# Mutating a nanobody against a Trm112p-like protein

The target was the Trm112p-like protein from Roseimaritima.

Target sequence: MIDQELLALIRCPITNQPLKQASDDLVSRCNQGVTAGTLQDRGQRAVTEPIEQLLVTEDQQWGYPVRSEIPTLIPDWAIELAAMPAE

Starting nanobody, numbered sequentially along the chain: QVQLQESGGGLVQAGGSLRLSCAASGSISSDSIMGWYRQAPGKQREFVAISLGSIEFAAGSVKGRFTISRDNAKNTVYLQMNSLEPEDTAVYYCNVMVDHREYWGQGTQVTVSA

Folding the sequences together gives this model.
């Protein structure tokens, strides 16, 4: 789990919005894309590792996987959530 | 592939200081995330400190005592450990994240005696 003090400190590197934990449903949708090989980051690379925790912008445009308790806040690694197939 | 080499561990008395280094070899971009974790015997590995863009952040249990720093020209991350306590005794691991992949060093032992 991400440190809560760290969570309060960070902002989306693209939009400068605060970040919050994604719902379990959103994480599951992302992981369906991981399994299918269809989830891409902003740099057009496939996300091949399962996501246990995801941080999202308040408008749910961008998502950042948390790995080993650390958010992967690199602009090109962001997941464009609006571009995912409909629920 | 990224290979990591930790150094600087050892035995130190409580109140002492150590400086850990982790040199990354191989292709590593400026977009990498570098950090330190530790694992004491019988415990889960825990986060210690992270260098992420302009942010340098340490876990609350070591905040004010440990400071992370990074030398991008040498692909090296450091952990300055001050005011060491016996509870800091652990194997310290370097971690690098690049392109959604994590790489771990083999660890360096830090032992703090009373």
């Amino acid at each position: 789990m991400i440190d809560q003090e760290l969570l309060a400190l960070i902002r989306c590197p693209i939009t400068n919005q605060p970040l919050k934990q994604a719902s379990d449903d959103l994480v599951s949708r992302c992981n369906q894309g991981v399994t299918a090989g269809t989830l891409q980051d902003r740099g057009q690379r496939a996300v091949t590792e399962p996501i246990e925790q995801l941080l999202v912008t308040e408008d749910q445009q961008w998502g950042y996987p948390v790995r080993s308790e650390i958010p992967t806040l690199i602009p090109d690694w962001a997941i464009e959530l609006a571009a995912m197939p409909a629920e | 592939q990224v290979q990591l080499q930790e150094s600087g561990g050892g035995l130190v008395q409580a109140g002492g200081s150590l400086r850990l280094s982790c040199a990354a070899s191989g292709s590593i971009s400026s977009d990498s995330i570098m950090g330190w974790y530790r694992q004491a015997p019988g415990k889960q590995r825990e986060f210690v400190a992270i260098s992420l863009g302009s942010i340098e952040f340490a876990a609350g249990s070591v905040k004010g005592r440990f400071t992370i720093s990074r030398d991008n020209a040498k692909n090296t991350v450091y952990l300055q450990m001050n005011s060491l306590e016996p509870e800091d005794t652990a194997v310290y691991y370097c971690n690098v994240m690049v392109d959604h992949r994590e790489y771990w060093g083999q660890g360096t032992q830090v032992t703090v005696s009373a």

All structures and binding effects described here were inferred by computation, not measured.

## CDR2 and the flanking loops

Round 1 introduced D31F/F57I. In CDR1, D31 had rested on target I74, near the like-charged D76, while F57 in CDR2 had covered target D3, E5 and L6. For this variant, the interface was predicted to bind far worse than the starting design's. No reliable pose emerged. Losing the ring against the target's N-terminal helix was a plausible cause, though D31F could have contributed.

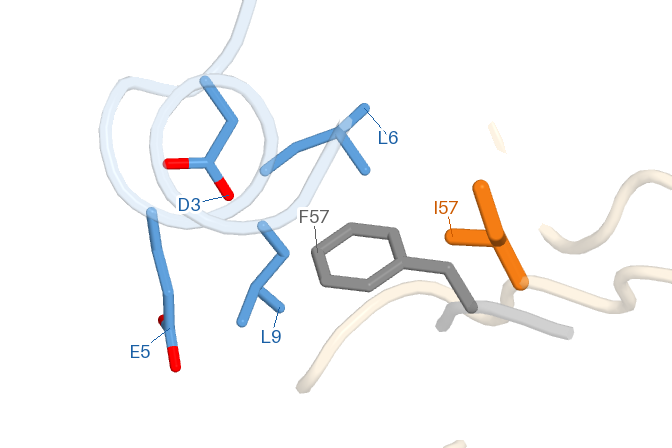
F57I beside target D3, E5, L6 and L9, with the old side chain gray, the new one orange and target residues blue. Only one of the repeated predictions is pictured each time, with dashes for its possible hydrogen bonds; the text goes by what most predictions agree on, which may be fewer bonds.

Round 2 tried L52V/F57G, shortening the CDR2 leucine that touched target L73 and removing the same ring. Against the incumbent, still the starting design, modelled binding was far weaker. The complex was again uncertain, perhaps because both mutations stripped away hydrophobic surface.

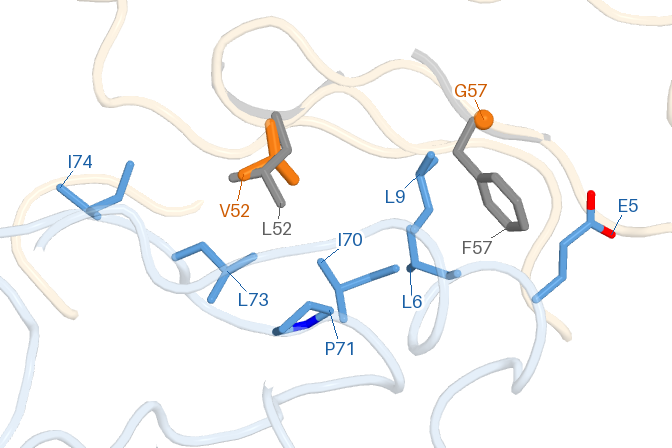
L52V/F57G laid onto the earlier pose, near target E5, L6, L9 and L73.

Round 3 combined L52F/D99E. L52 had met target L73, and D99 in CDR3 had formed a salt bridge with target R45. The variant was expected to bind less tightly than the incumbent. F52 reached target P71 as well as L73, but E99 only grazed target R45 and W77. The longer acid probably misplaced its charge, at a cost the added packing did not cover.

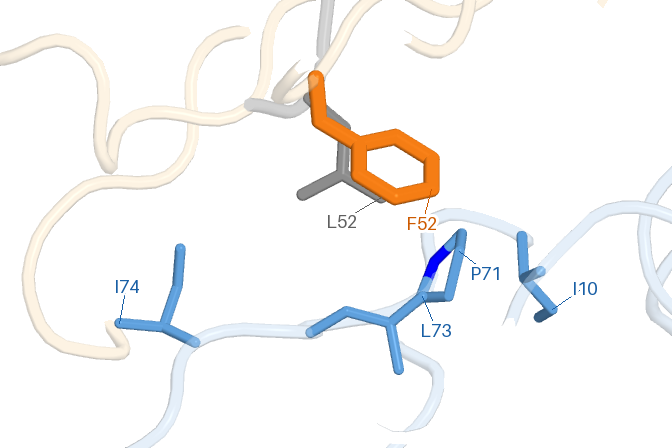
L52F among target I10, P71, L73 and I74.

Round 4 made D31Q/H100L. D31 had sat on target I74, and H100 had hydrogen-bonded to target D41 and leaned on W77. The prediction was impaired binding. Q31 kept its contact without the charge repulsion, while L100 lay against target T72 and W77 and bonded through its backbone to R67. Losing the polar link to target D41 may have outweighed these gains.

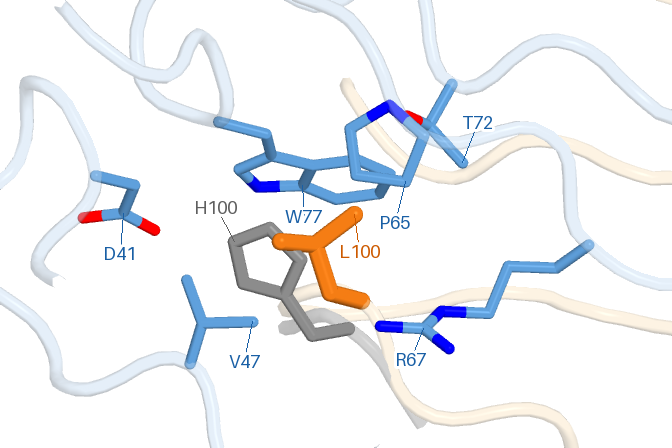
H100L with target D41, R67, T72 and W77.

Round 5, S32A/E56D, changed CDR1 and CDR2 residues that had no persistent target contact. The modelled interface bound about the same, and the starting design stayed. Neither replacement engaged the target, which probably explained the indifference.

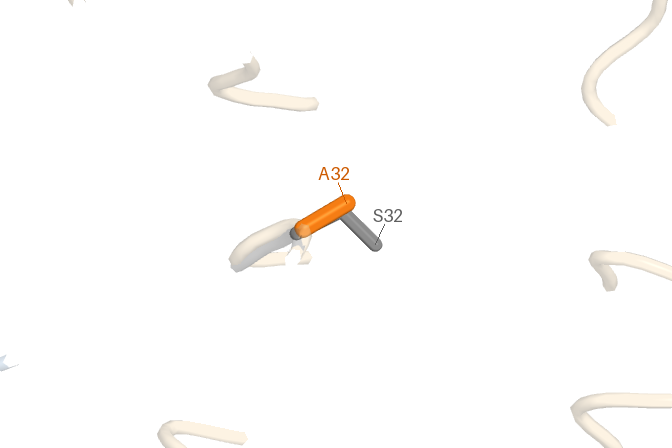
S32A, with no target residue near enough to draw.

## The hydrophobic patch and the N-terminal helix

Round 6 tested L52I/G53L. L52 had touched target L73, whereas G53 had no steady partner. Compared with the incumbent, predicted binding was stronger, and both mutations were carried forward. I52 contacted target T72 and L73, and L53 reached target P13 and I74. Covering that nonpolar surface with a new side chain seemed the likeliest benefit, although the two mutations were not separated.

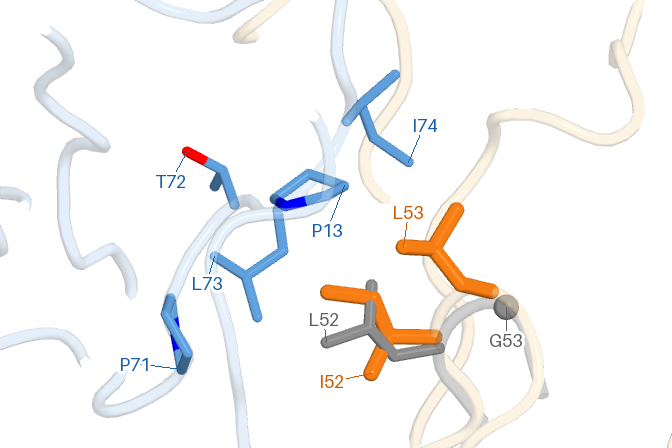
L52I/G53L against target P13, T72, L73 and I74.

Round 7 brought F57Y/D99N. F57 had lain across target D3, E5 and L6, and D99 had paired with target R45. This variant was expected to bind more tightly, and it became the incumbent. Y57 kept the ring's contacts, added target L9, and hydrogen-bonded to D3 and the L6 backbone. N99 exchanged the salt bridge for a hydrogen bond to target R45. Tyrosine plausibly suited a site mixing leucines with acids, but the gain belonged to the pair.

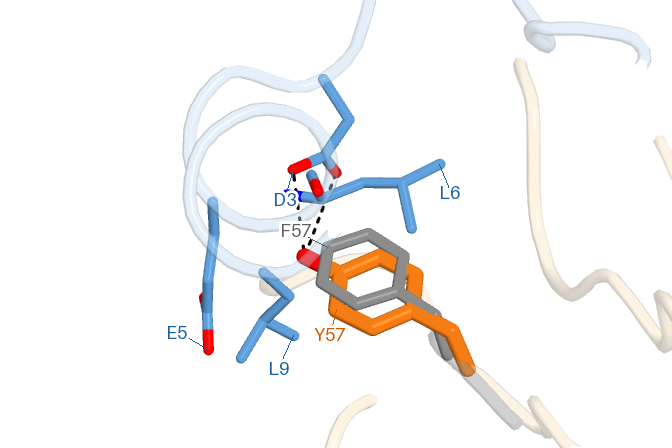
F57Y alongside target D3, E5, L6 and L9.

## Around target D41 and W77

Round 8 introduced V98A/H100R. V98 had brushed target W77. In the incumbent, H100 had hydrogen-bonded to target D41, touched V47 and W77, and bonded through its backbone to R67. The calculation indicated improved binding, and both mutations were kept. A98 remained marginal, while R100 formed a salt bridge with target D41, lay against R45 and W77, and hydrogen-bonded to the D76 backbone. Arginine's reach and charge probably more than offset the nearby positive charge of target R45.

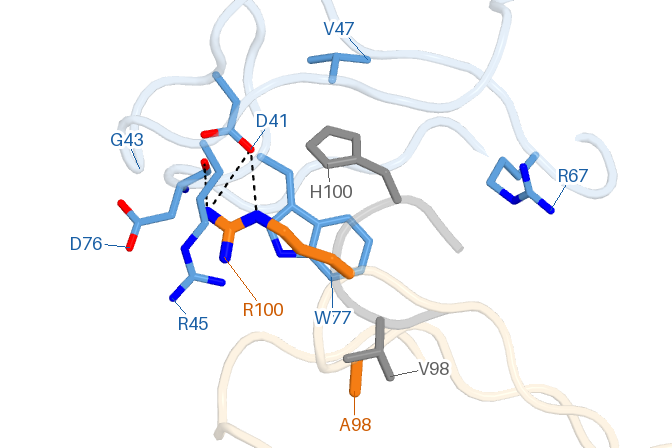
V98A/H100R with target D41, R45, D76 and W77.

## The CDR2 face, from target D3 to L73

Round 9 tried L53T/Y57D. By then L53 had settled on target P13 and L73, and Y57 had been hydrogen-bonding to target D3 while covering E5, L6 and L9. The variant's interface was predicted to bind far worse. It had no dependable pose, but an aspartate beside target D3 and E5 would probably be repelled, and threonine offered less nonpolar surface than leucine.

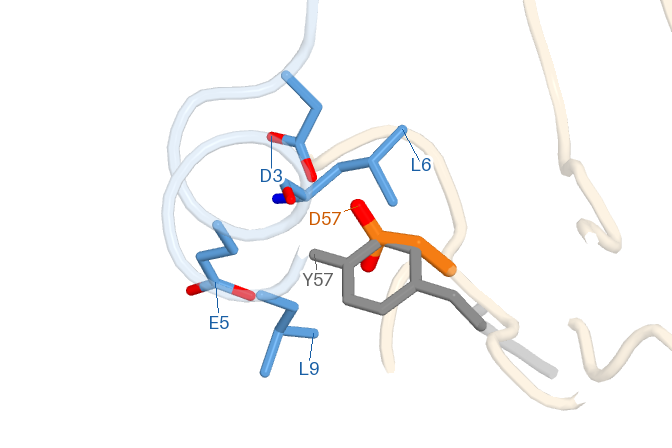
Y57D near target D3, E5, L6 and L9.

Round 10 combined I50L/N99F. I50 had rested on target I70, and N99 by this stage only skimmed target W77. Relative to the incumbent, computed binding was far weaker. L50 added target L6 and F99 stayed peripheral, but binder L53 lost its packing and R100 lost its bond to the target D76 backbone. The damage appeared indirect, perhaps from a shift in how the nanobody sat.

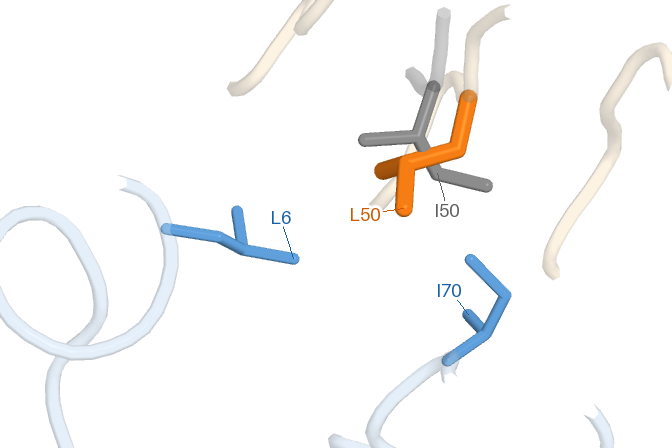
I50L with target L6 and I70.

Round 11 made I52V/A59S. I52 had contacted target L73, and A59 had lacked a lasting partner. The variant was expected to bind less tightly than the incumbent. V52 still touched target L73, and S59 scarcely reached target D3. The contacts did not explain the loss, though valine may have filled the space less snugly.

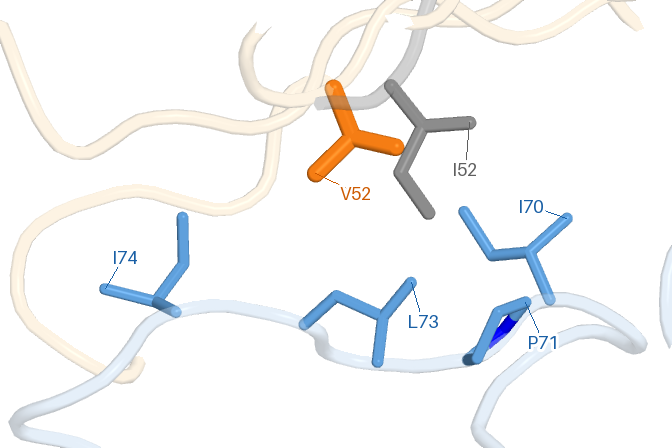
I52V beside target I70, P71, L73 and I74.

## CDR3 and the target's R67–W77 stretch

Round 12 tested M97P/R100H. M97 had spanned target R67, I70 and W77, and R100 had engaged target D41, R45, D76 and W77. The prediction was severely impaired binding. No trustworthy pose resulted. Proline may have distorted the base of CDR3, and histidine presumably gave up arginine's salt bridge.

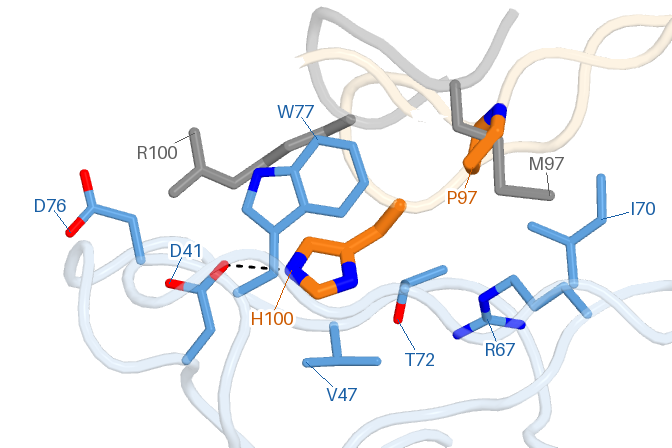
M97P/R100H among target D41, R67, I70, D76 and W77.

Round 13 introduced I50V/R101Q. I50 had leaned on target I70, and R101 had only glanced against target W77. The modelled interface bound much as before, so the incumbent stayed. V50 kept target I70, and Q101 lightly touched target R67 and W77. Binder M97 lost its contact with target I70, apparently at little net cost.

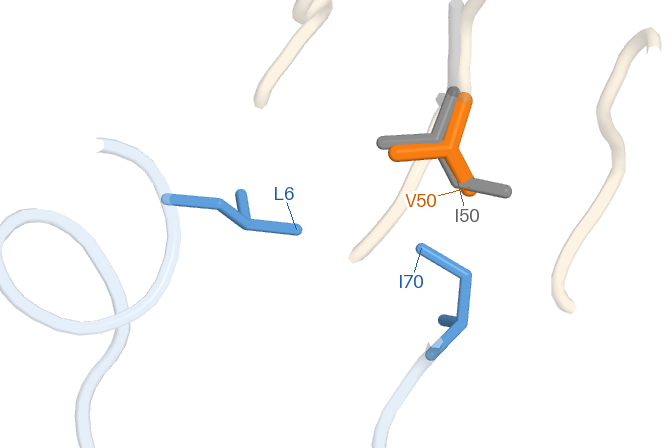
I50V next to target L6 and I70.

Round 14, Y57N/R100N, replaced both the ring on the target's N-terminal helix and the arginine paired with target D41. Set against the incumbent, predicted binding was far weaker. The nanobody could not be placed with confidence, probably because a short, neutral amide could supply neither the ring's surface nor the arginine's charge.

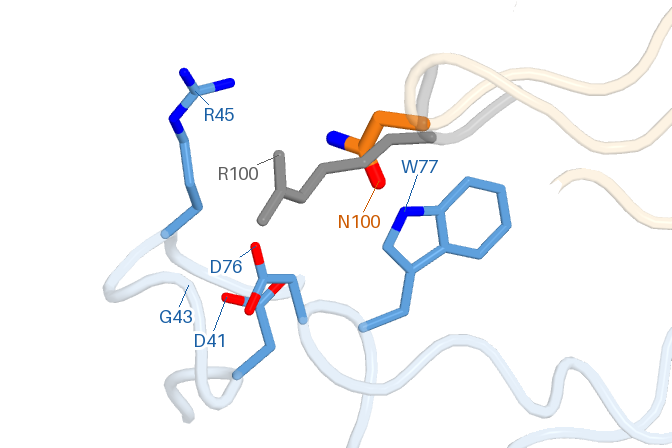
R100N laid onto the earlier pose, with target D41, R45, D76 and W77.

Round 15 tried A98K/R100K. A98 had hardly met target W77, while R100 had linked target D41 to the D76 backbone. The variant was expected to bind far less tightly. K98 remained marginal. K100 kept the salt bridge and the contact with target W77, but lost the backbone bond and the packing against target R45. This suggested that charge alone could not replace the flat guanidinium group, although the extra positive charge at 98 may also have hurt.

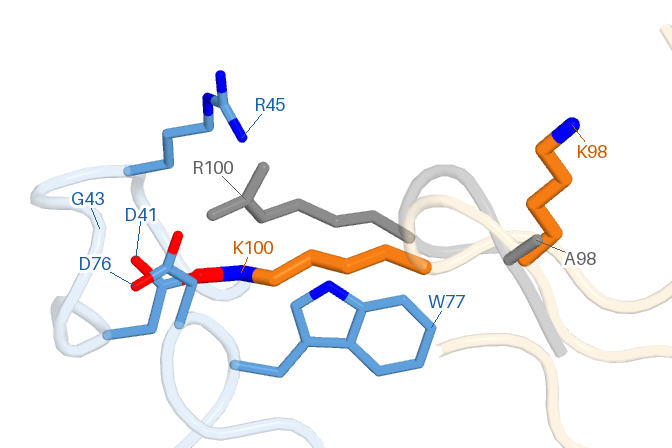
A98K/R100K near target D41, R45, D76 and W77.

Round 16 made M97I/R100H. M97 had stretched across target R67, I70 and W77, and R100 had held target D41 and the D76 backbone. The calculation returned greatly impaired binding. I97 touched only target T72 and W77, H100 made a hydrogen bond to target D41 in place of the salt bridge, and binder L53 lost its packing. The shorter side chains may have unsettled the interface as far away as CDR2.

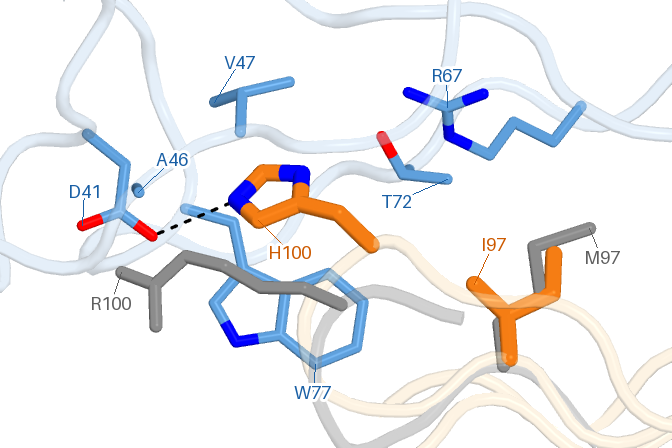
M97I/R100H, with the old binder laid onto the new pose, near target D41, R67, T72 and W77.

## What the target asked of a binder

The best design was the incumbent from round 8, carrying L52I/G53L/F57Y/V98A/D99N/H100R. It was predicted to bind far better than the start, with a confidently modelled interface.

Its sequence: QVQLQESGGGLVQAGGSLRLSCAASGSISSDSIMGWYRQAPGKQREFVAISILSIEYAAGSVKGRFTISRDNAKNTVYLQMNSLEPEDTAVYYCNVMANRREYWGQGTQVTVSA

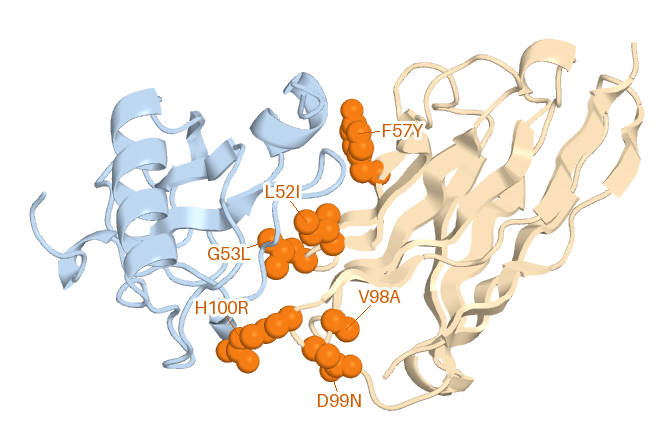
The whole final complex, with the target pale blue, the binder pale orange and side chains that differ from the start as orange spheres.

Because mutations always came in pairs, the preferences at single positions remained inferences. The predictions favored an aromatic residue at binder position 57, especially tyrosine, covering target L6 and L9 and hydrogen-bonding to D3. They also favored arginine at 100, which joined target D41, D76 and W77. Between these sites they preferred aliphatic side chains: isoleucine or valine at 50 on target I70, isoleucine at 52 and leucine at 53 around target L73 and P13, and flexible methionine at 97. Alanine and asparagine served at 98 and 99.

Unmutated binder residues completed the modelled interface. Y37, E102 and W104 surrounded target S68, K63 paired with target E5, and I33, F47 and I55 added hydrophobic packing.

The predictions tolerated the mutations tried at 32, 56 and 101. They disfavored every variant lacking a ring at 57 and every one that replaced R100, even with lysine. They also went against pairs containing valine or phenylalanine at 52, threonine at 53, leucine at 50, proline or isoleucine at 97, lysine at 98, or glutamate or phenylalanine at 99.